The target is a DUF664 domain-containing protein from Kitasatospora griseola.

Target sequence: MAITDPKSDLRRYLQDAREAVLWKLDGLPEHDVRRPLTPTGTNLLGLVKHLAGVELLYLGWVFDRHYGEPVAWFRPDLGHMIAETERHAGHADIVRELIDGAVGHRPGAERMPARDDTWWSRYRERVAAAAEQN

Starting minibinder: MSRRLRRRLRRLLRRIARKPAPSGFSISSPADFAALFSWDAPRKLTDLLSLDEVKEIYRIAAEIQQ

Folding the sequences together gives this model.
Amino acid sequence: MAITDPKSDLRRYLQDAREAVLWKLDGLPEHDVRRPLTPTGTNLLGLVKHLAGVELLYLGWVFDRHYGEPVAWFRPDLGHMIAETERHAGHADIVRELIDGAVGHRPGAERMPARDDTWWSRYRERVAAAAEQN
Amino acid sequence: MSRRLRRRLRRLLRRIARKPAPSGFSISSPADFAALFSWDAPRKLTDLLSLDEVKEIYRIAAEIQQ
Repeated sequence: MAITDPKSDLRRYLQDAREAVLWKLDGLPEHDVRRPLTPTGTNLLGLVKHLAGVELLYLGWVFDRHYGEPVAWFRPDLGHMIAETERHAGHADIVRELIDGAVGHRPGAERMPARDDTWWSRYRERVAAAAEQN
Repeated sequence: MSRRLRRRLRRLLRRIARKPAPSGFSISSPADFAALFSWDAPRKLTDLLSLDEVKEIYRIAAEIQQ
């Protein structure tokens, strides 16, 4: 399958993912982005911090304090950037939902529907019951 | 415009590199600097990067690529 103007499309996908990642931090104070939300201590700040480091590697700046020479052992290309950014954008989506229930990729993608905790608890029970049927 | 963004980023990274580090942690090599951004750093060490610094680094680095 031939891809017309593939670099332009790939750069746009990367930029969209970057903007989604930044948007997931919007409206949160330091405390909320640092809360450990998995058994291994993953938090939202850590995800975005990792991606910031990967961006610096892509620019070649992270390993040379004089900004003259990139560190030779690792330099991501565009494909690596997309893979890293999209993967962790998906993680950020889930982590943000765990913090305050916010969902969606962009401004205007609303929080979860206005339903009480009881409705969501019962919904989760139904989902769990379905999983147990396998 | 890219020159201005690169100057801002360089200034920000130099400021971060001069921060006092937790006991036993020093930014003295490229590996130390890379470790500052590692997945584990916020969970095991006093994190030297604030939310605002992380956002600024990420935004500037992405804009340089525009």

Every structure and binding outcome described here was computed, and nothing was measured.

The first step was W39->P + R43->K + R59->E + Q65->D. In the binder, W39 lay against target L47, H50 and H88, R43 had no lasting contact, R59 touched target L22, and Q65 rested on target Y58 and L59. The variant ranked worse than the starting design. D65 formed a salt bridge with target R18, but P39 and E59 held nothing and the binder shifted. The lost nonpolar contacts may have outweighed the new charge pair.

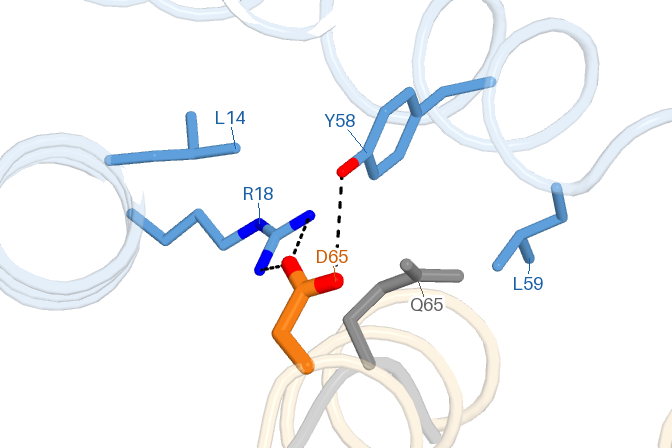
Q65->D near target L14, R18, Y58 and L59, with the old side chain gray, the new one orange and target residues blue. Dashes in these pictures mark polar contacts in a single prediction; the text follows the consensus of the predictions, so the two can differ.

Next came R6->L + R14->L + P30->L + V54->I. The original residues met target W61, Y67 and F63, respectively, while V54 sat among target L45, V48 and K49. Predicted affinity decreased sharply, and the binder could not be placed reliably. Isoleucine may have crowded the site that valine filled, though any of the edits could have been responsible.

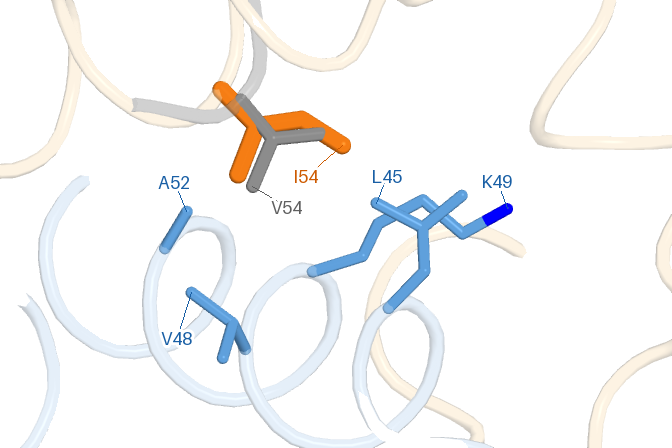
V54->I with target L45, V48, K49 and A52.

In R6->Q + R10->M + R14->Q + Q65->W, three arginines of the first helix were replaced, two lying on target W61 and one on target Y67, along with the glutamine beside target Y58 and L59. The design scored level with the start. M10 met target V62 and W65 spread across target L14, Y58, D77, L78 and M81, while Q6 and Q14 made little or no contact. Gains and losses may have cancelled.

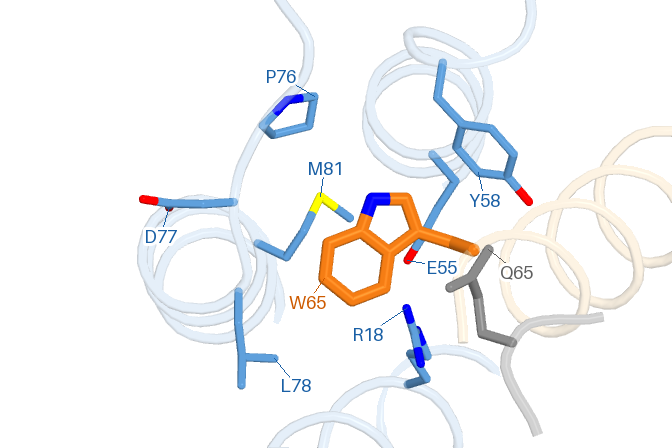
Q65->W with target R18, E55, Y58, D77, L78 and M81.

L9->T + F37->H changed two binder residues that shared target L56, with L9 also reaching target W61 and F37 covering target A52 and G53. This pair was predicted to impair binding severely. No dependable binding mode emerged, plausibly because both replacements brought polar groups to a largely nonpolar patch.

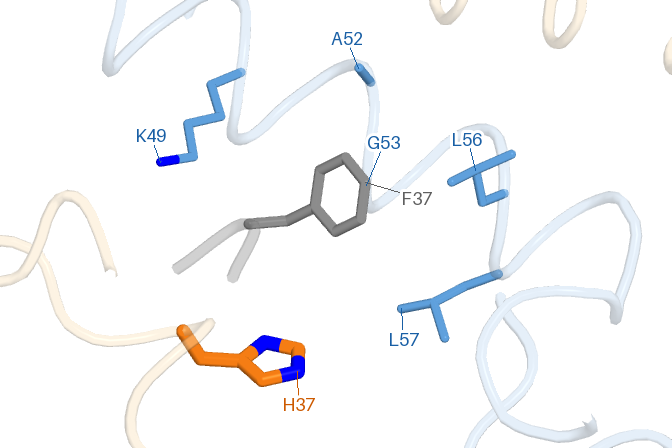
F37->H, overlaid on the earlier design's pose, with target K49, A52, G53, L56 and L57.

The fifth step, R10->M + D40->H, replaced an arginine lying on target W61 and a loop aspartate with no stable partner. It ranked better and was carried forward as the best design so far. H40 hydrogen-bonded to the backbone of target T40, and binder S38 gained a backbone hydrogen bond to target K49, while M10 only grazed target F63. A better anchored loop could explain the gain, although neither edit was tried alone.

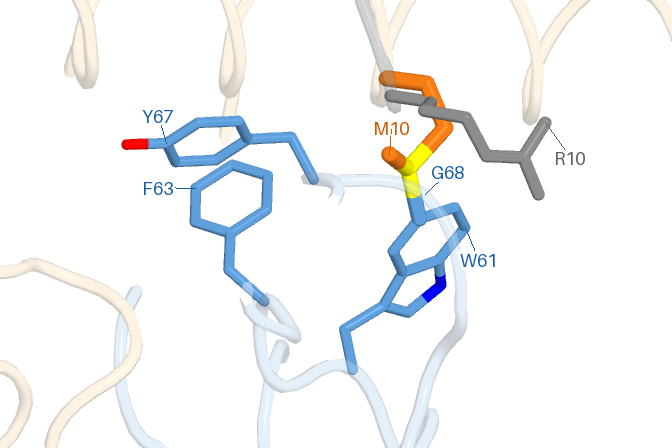
R10->M with target W61, F63, Y67 and G68.

L13->N + S28->E + A62->H + Q66->R followed. L13 had rested on target L56, S28 had brushed target Y67, A62 had touched target R18, and Q66 had hydrogen-bonded to target Q15. The result scored far below the best design so far. H62 found hydrogen bonds to target Q15 and E19, but the binder moved, N13 met target W61 instead, and binder L9 also left target L56. Uncovering that leucine was probably costly.

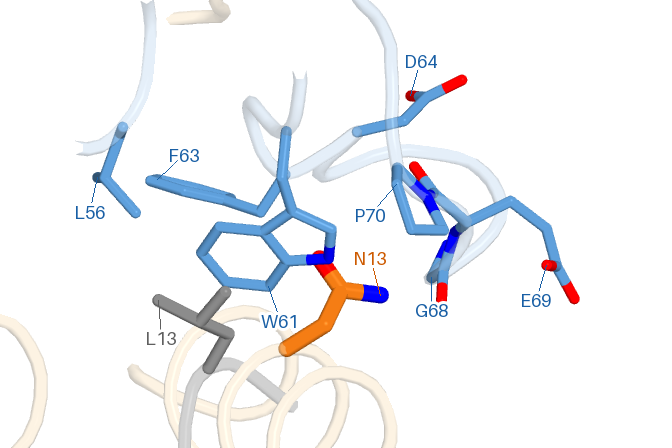
L13->N with target L56, W61, F63 and D64.

Before L51->H + Q65->Y, binder L51 nestled among target L25, E30 and V33, with a backbone hydrogen bond to E30, and Q65 lay on target Y58 and L59. The variant was predicted to bind much worse, and its placement was uncertain. Since position 65 had already accepted a large aromatic residue, the polar histidine at 51 was the likelier cause.

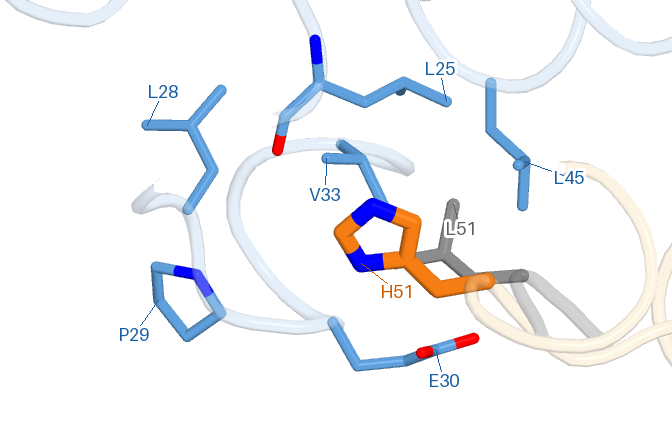
L51->H with target L25, L28, E30, V33 and L45.

The next step was L9->I + Y58->W + R59->M + A61->L. Binder Y58 was enclosed by target R18, V21, L22, L51, A52 and E55. L9 touched target L56, R59 target L22, and A61 target E55 and L59. The design ranked far worse, with no trustworthy model of the complex. Enlarging both 58 and 61 may have overfilled a close-fitting surface.

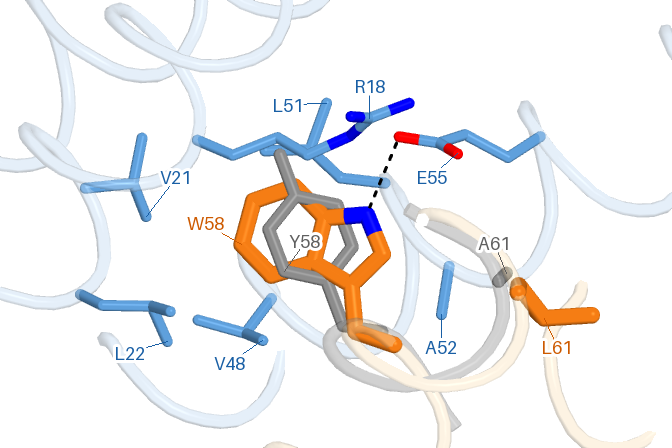
Y58->W + A61->L with target R18, V21, L22, L51, A52 and E55.

F37->L + D47->E altered the phenylalanine covering target K49, A52, G53 and L56 and the aspartate paired with target R34. Predicted affinity decreased. L37 kept most of those neighbors but not A52, and the longer E47 no longer made the salt bridge. Even these conservative edits apparently disturbed the fit.

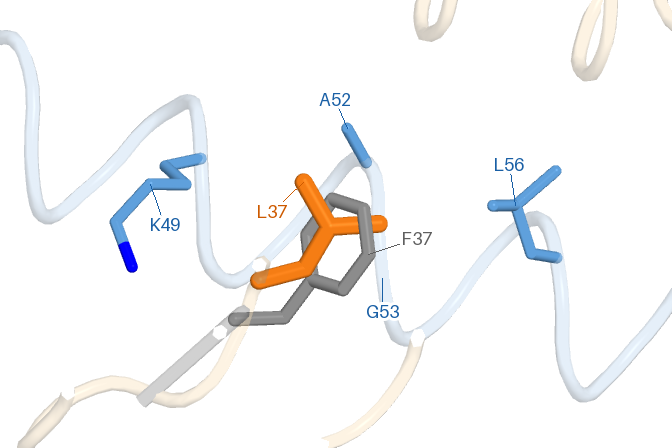
F37->L with target K49, A52, G53 and L56.

In A17->R + S29->T + W39->L + A62->I, A17 had only skimmed target Y67 and S29 had no regular contact. W39 had lain among target T42, G46, L47, H88 and H91, and A62 against target R18. The variant scored above the best design so far and took its place. R17 lay along target H66 and Y67 and hydrogen-bonded to the H66 backbone, while T29 brushed Y67. L39 fitted against target L47 and H50, and I62 added target E55. Longer side chains at 17 and 62 plausibly extended the interface, though the credit could not be divided.

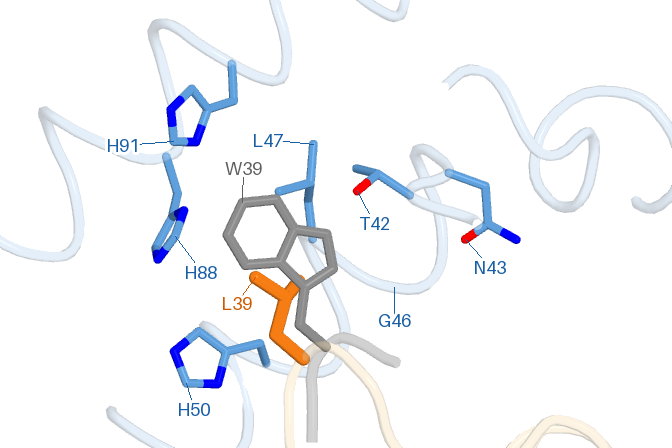
W39->L with target T42, G46, L47, H50, H88 and H91.

Then came F33->L + T46->D + R59->Y + Q66->S. F33 had contacted target F63, H66 and Y67, and the other three had met target K49, L22 and Q15, respectively. These edits were predicted to impair binding. D46 made a salt bridge with target K49, but L33 kept only Y67, and Y59 and S66 lost their partners. As in the first step, a new charge pair did not seem to repay the losses.

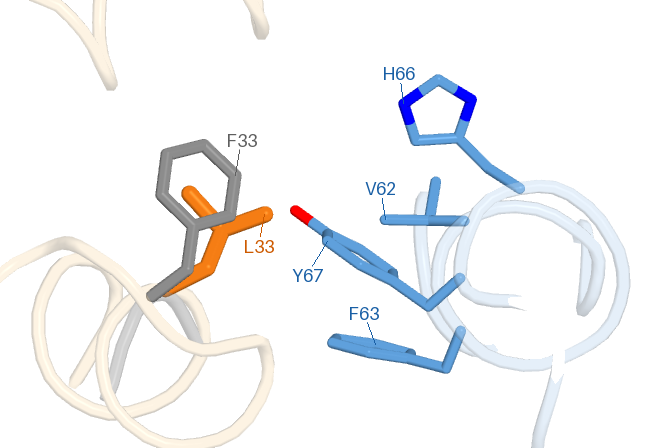
F33->L with target V62, F63, H66 and Y67.

L51->Y + I57->Y exchanged the leucine among target L25, E30 and V33 and the isoleucine on target A52 and L56. The design fell far below the best design so far in score. Y51 hydrogen-bonded to the backbone of target L25 and L28 and Y57 kept its neighbors, while binder L9 and M10 lost target L56 and W61. The local contacts did not explain so large a drop.

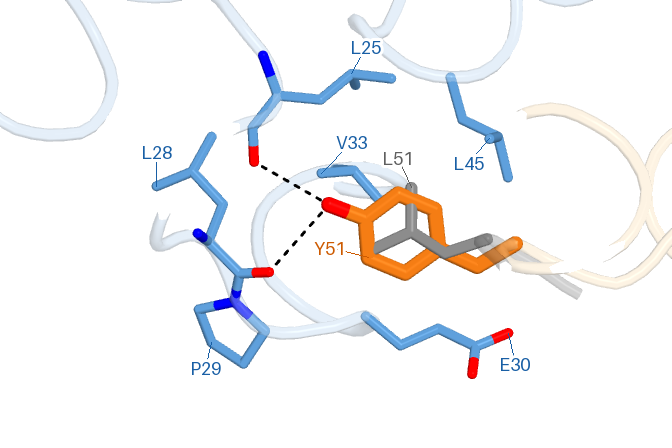
L51->Y with target L25, L28, P29, E30 and V33.

With S50->T + Q65->N, the old serine had lightly touched target E30 and R34, and the glutamine had hydrogen-bonded to target R18 and E55 while lying on target Y58 and L59. Predicted binding was essentially unchanged, and the edits were not kept. T50 remained marginal, and N65 retained all those partners except R18, which suggested some latitude at both positions.

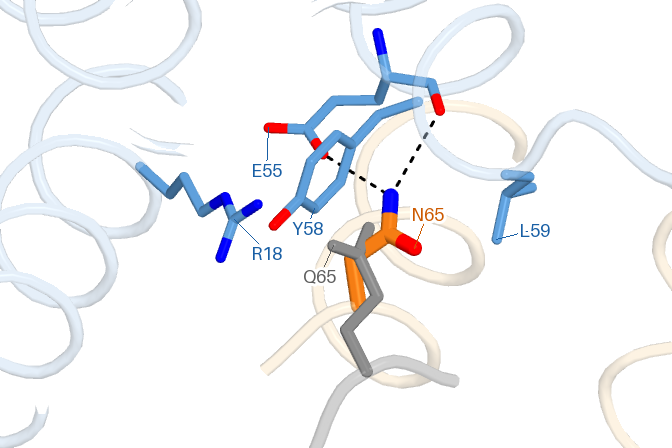
Q65->N with target R18, E55, Y58 and L59.

S28->P + F33->L + L51->E + I62->M came next. S28 had grazed target Y67, F33 had met target F63, H66 and Y67, L51 had filled its site by target L25, E30 and V33, and I62 had touched target R18 and E55. Predicted affinity dropped steeply, and no convincing arrangement was found. Glutamate at 51 would have put a charge against nonpolar residues and beside target E30, a likely contributor.

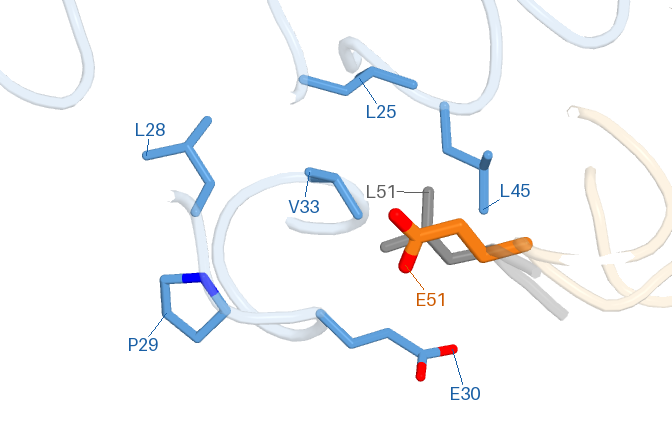
L51->E with target L25, L28, E30, V33 and L45.

R17->H + L49->D + L51->Y + Q66->W replaced residues that had engaged target H66 and Y67, target R34 and K49, target L25, E30 and V33, and target Q15, in that order. It ranked much worse. D49 gained a salt bridge to target K49, but H17 lost target Y67, W66 moved to target R11, and Y51 lost target L25 and the backbone bond to E30. Tyrosine again seemed a poor substitute for this leucine.

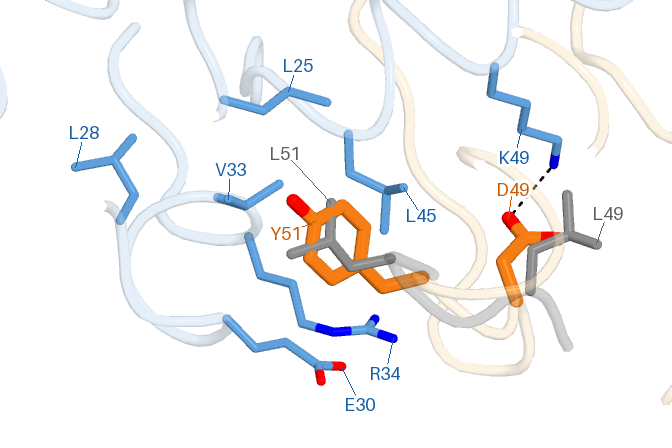
L51->Y + L49->D with target L25, E30, V33, R34 and K49.

In I27->K + F37->R + L39->V + A41->Y, F37 had covered target K49, G53 and L56, and L39 target L47 and H50, while I27 and A41 had merely brushed target Y67 and K49. The variant was predicted to bind far worse. The binder shifted, and none of the new residues held a lasting contact. Arginine probably suited neither the nonpolar patch nor the nearby positive charge of target K49.

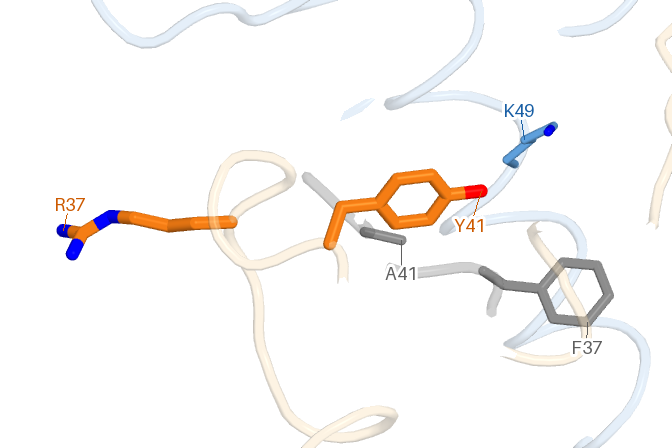
F37->R + A41->Y near target K49, with the old binder overlaid on the new pose.

The overall best design carried R10->M + A17->R + S29->T + W39->L + D40->H + A62->I. It ranked far better than the start, with a confidently predicted interface.

Final minibinder: MSRRLRRRLMRLLRRIRRKPAPSGFSISTPADFAALFSLHAPRKLTDLLSLDEVKEIYRIAIEIQQ

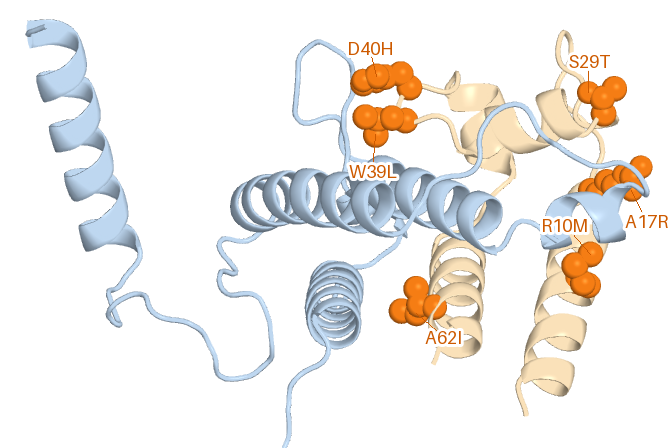
The final complex, with the target pale blue, the binder pale orange and side chains that differ from the start as orange spheres.

The predictions favor a closely fitted nonpolar core, though edits came in groups and each preference is an inference. Binder L51 belongs against target L25, E30 and V33, and F37 over target G53 and L56, since every variant replacing either ranked worse. Binder L9, L13 and I57 cover target L56, F33 meets the aromatic side chains of target F63, H66 and Y67, and V54 and Y58 appear to need their present size. Around that core, the models favor arginine at 17, leucine at 39, histidine at 40, isoleucine at 62 and the salt bridge from D47 to target R34, while position 65 allows some variety. They disfavor polar or bulkier residues in the core, and trading existing contacts for new salt bridges.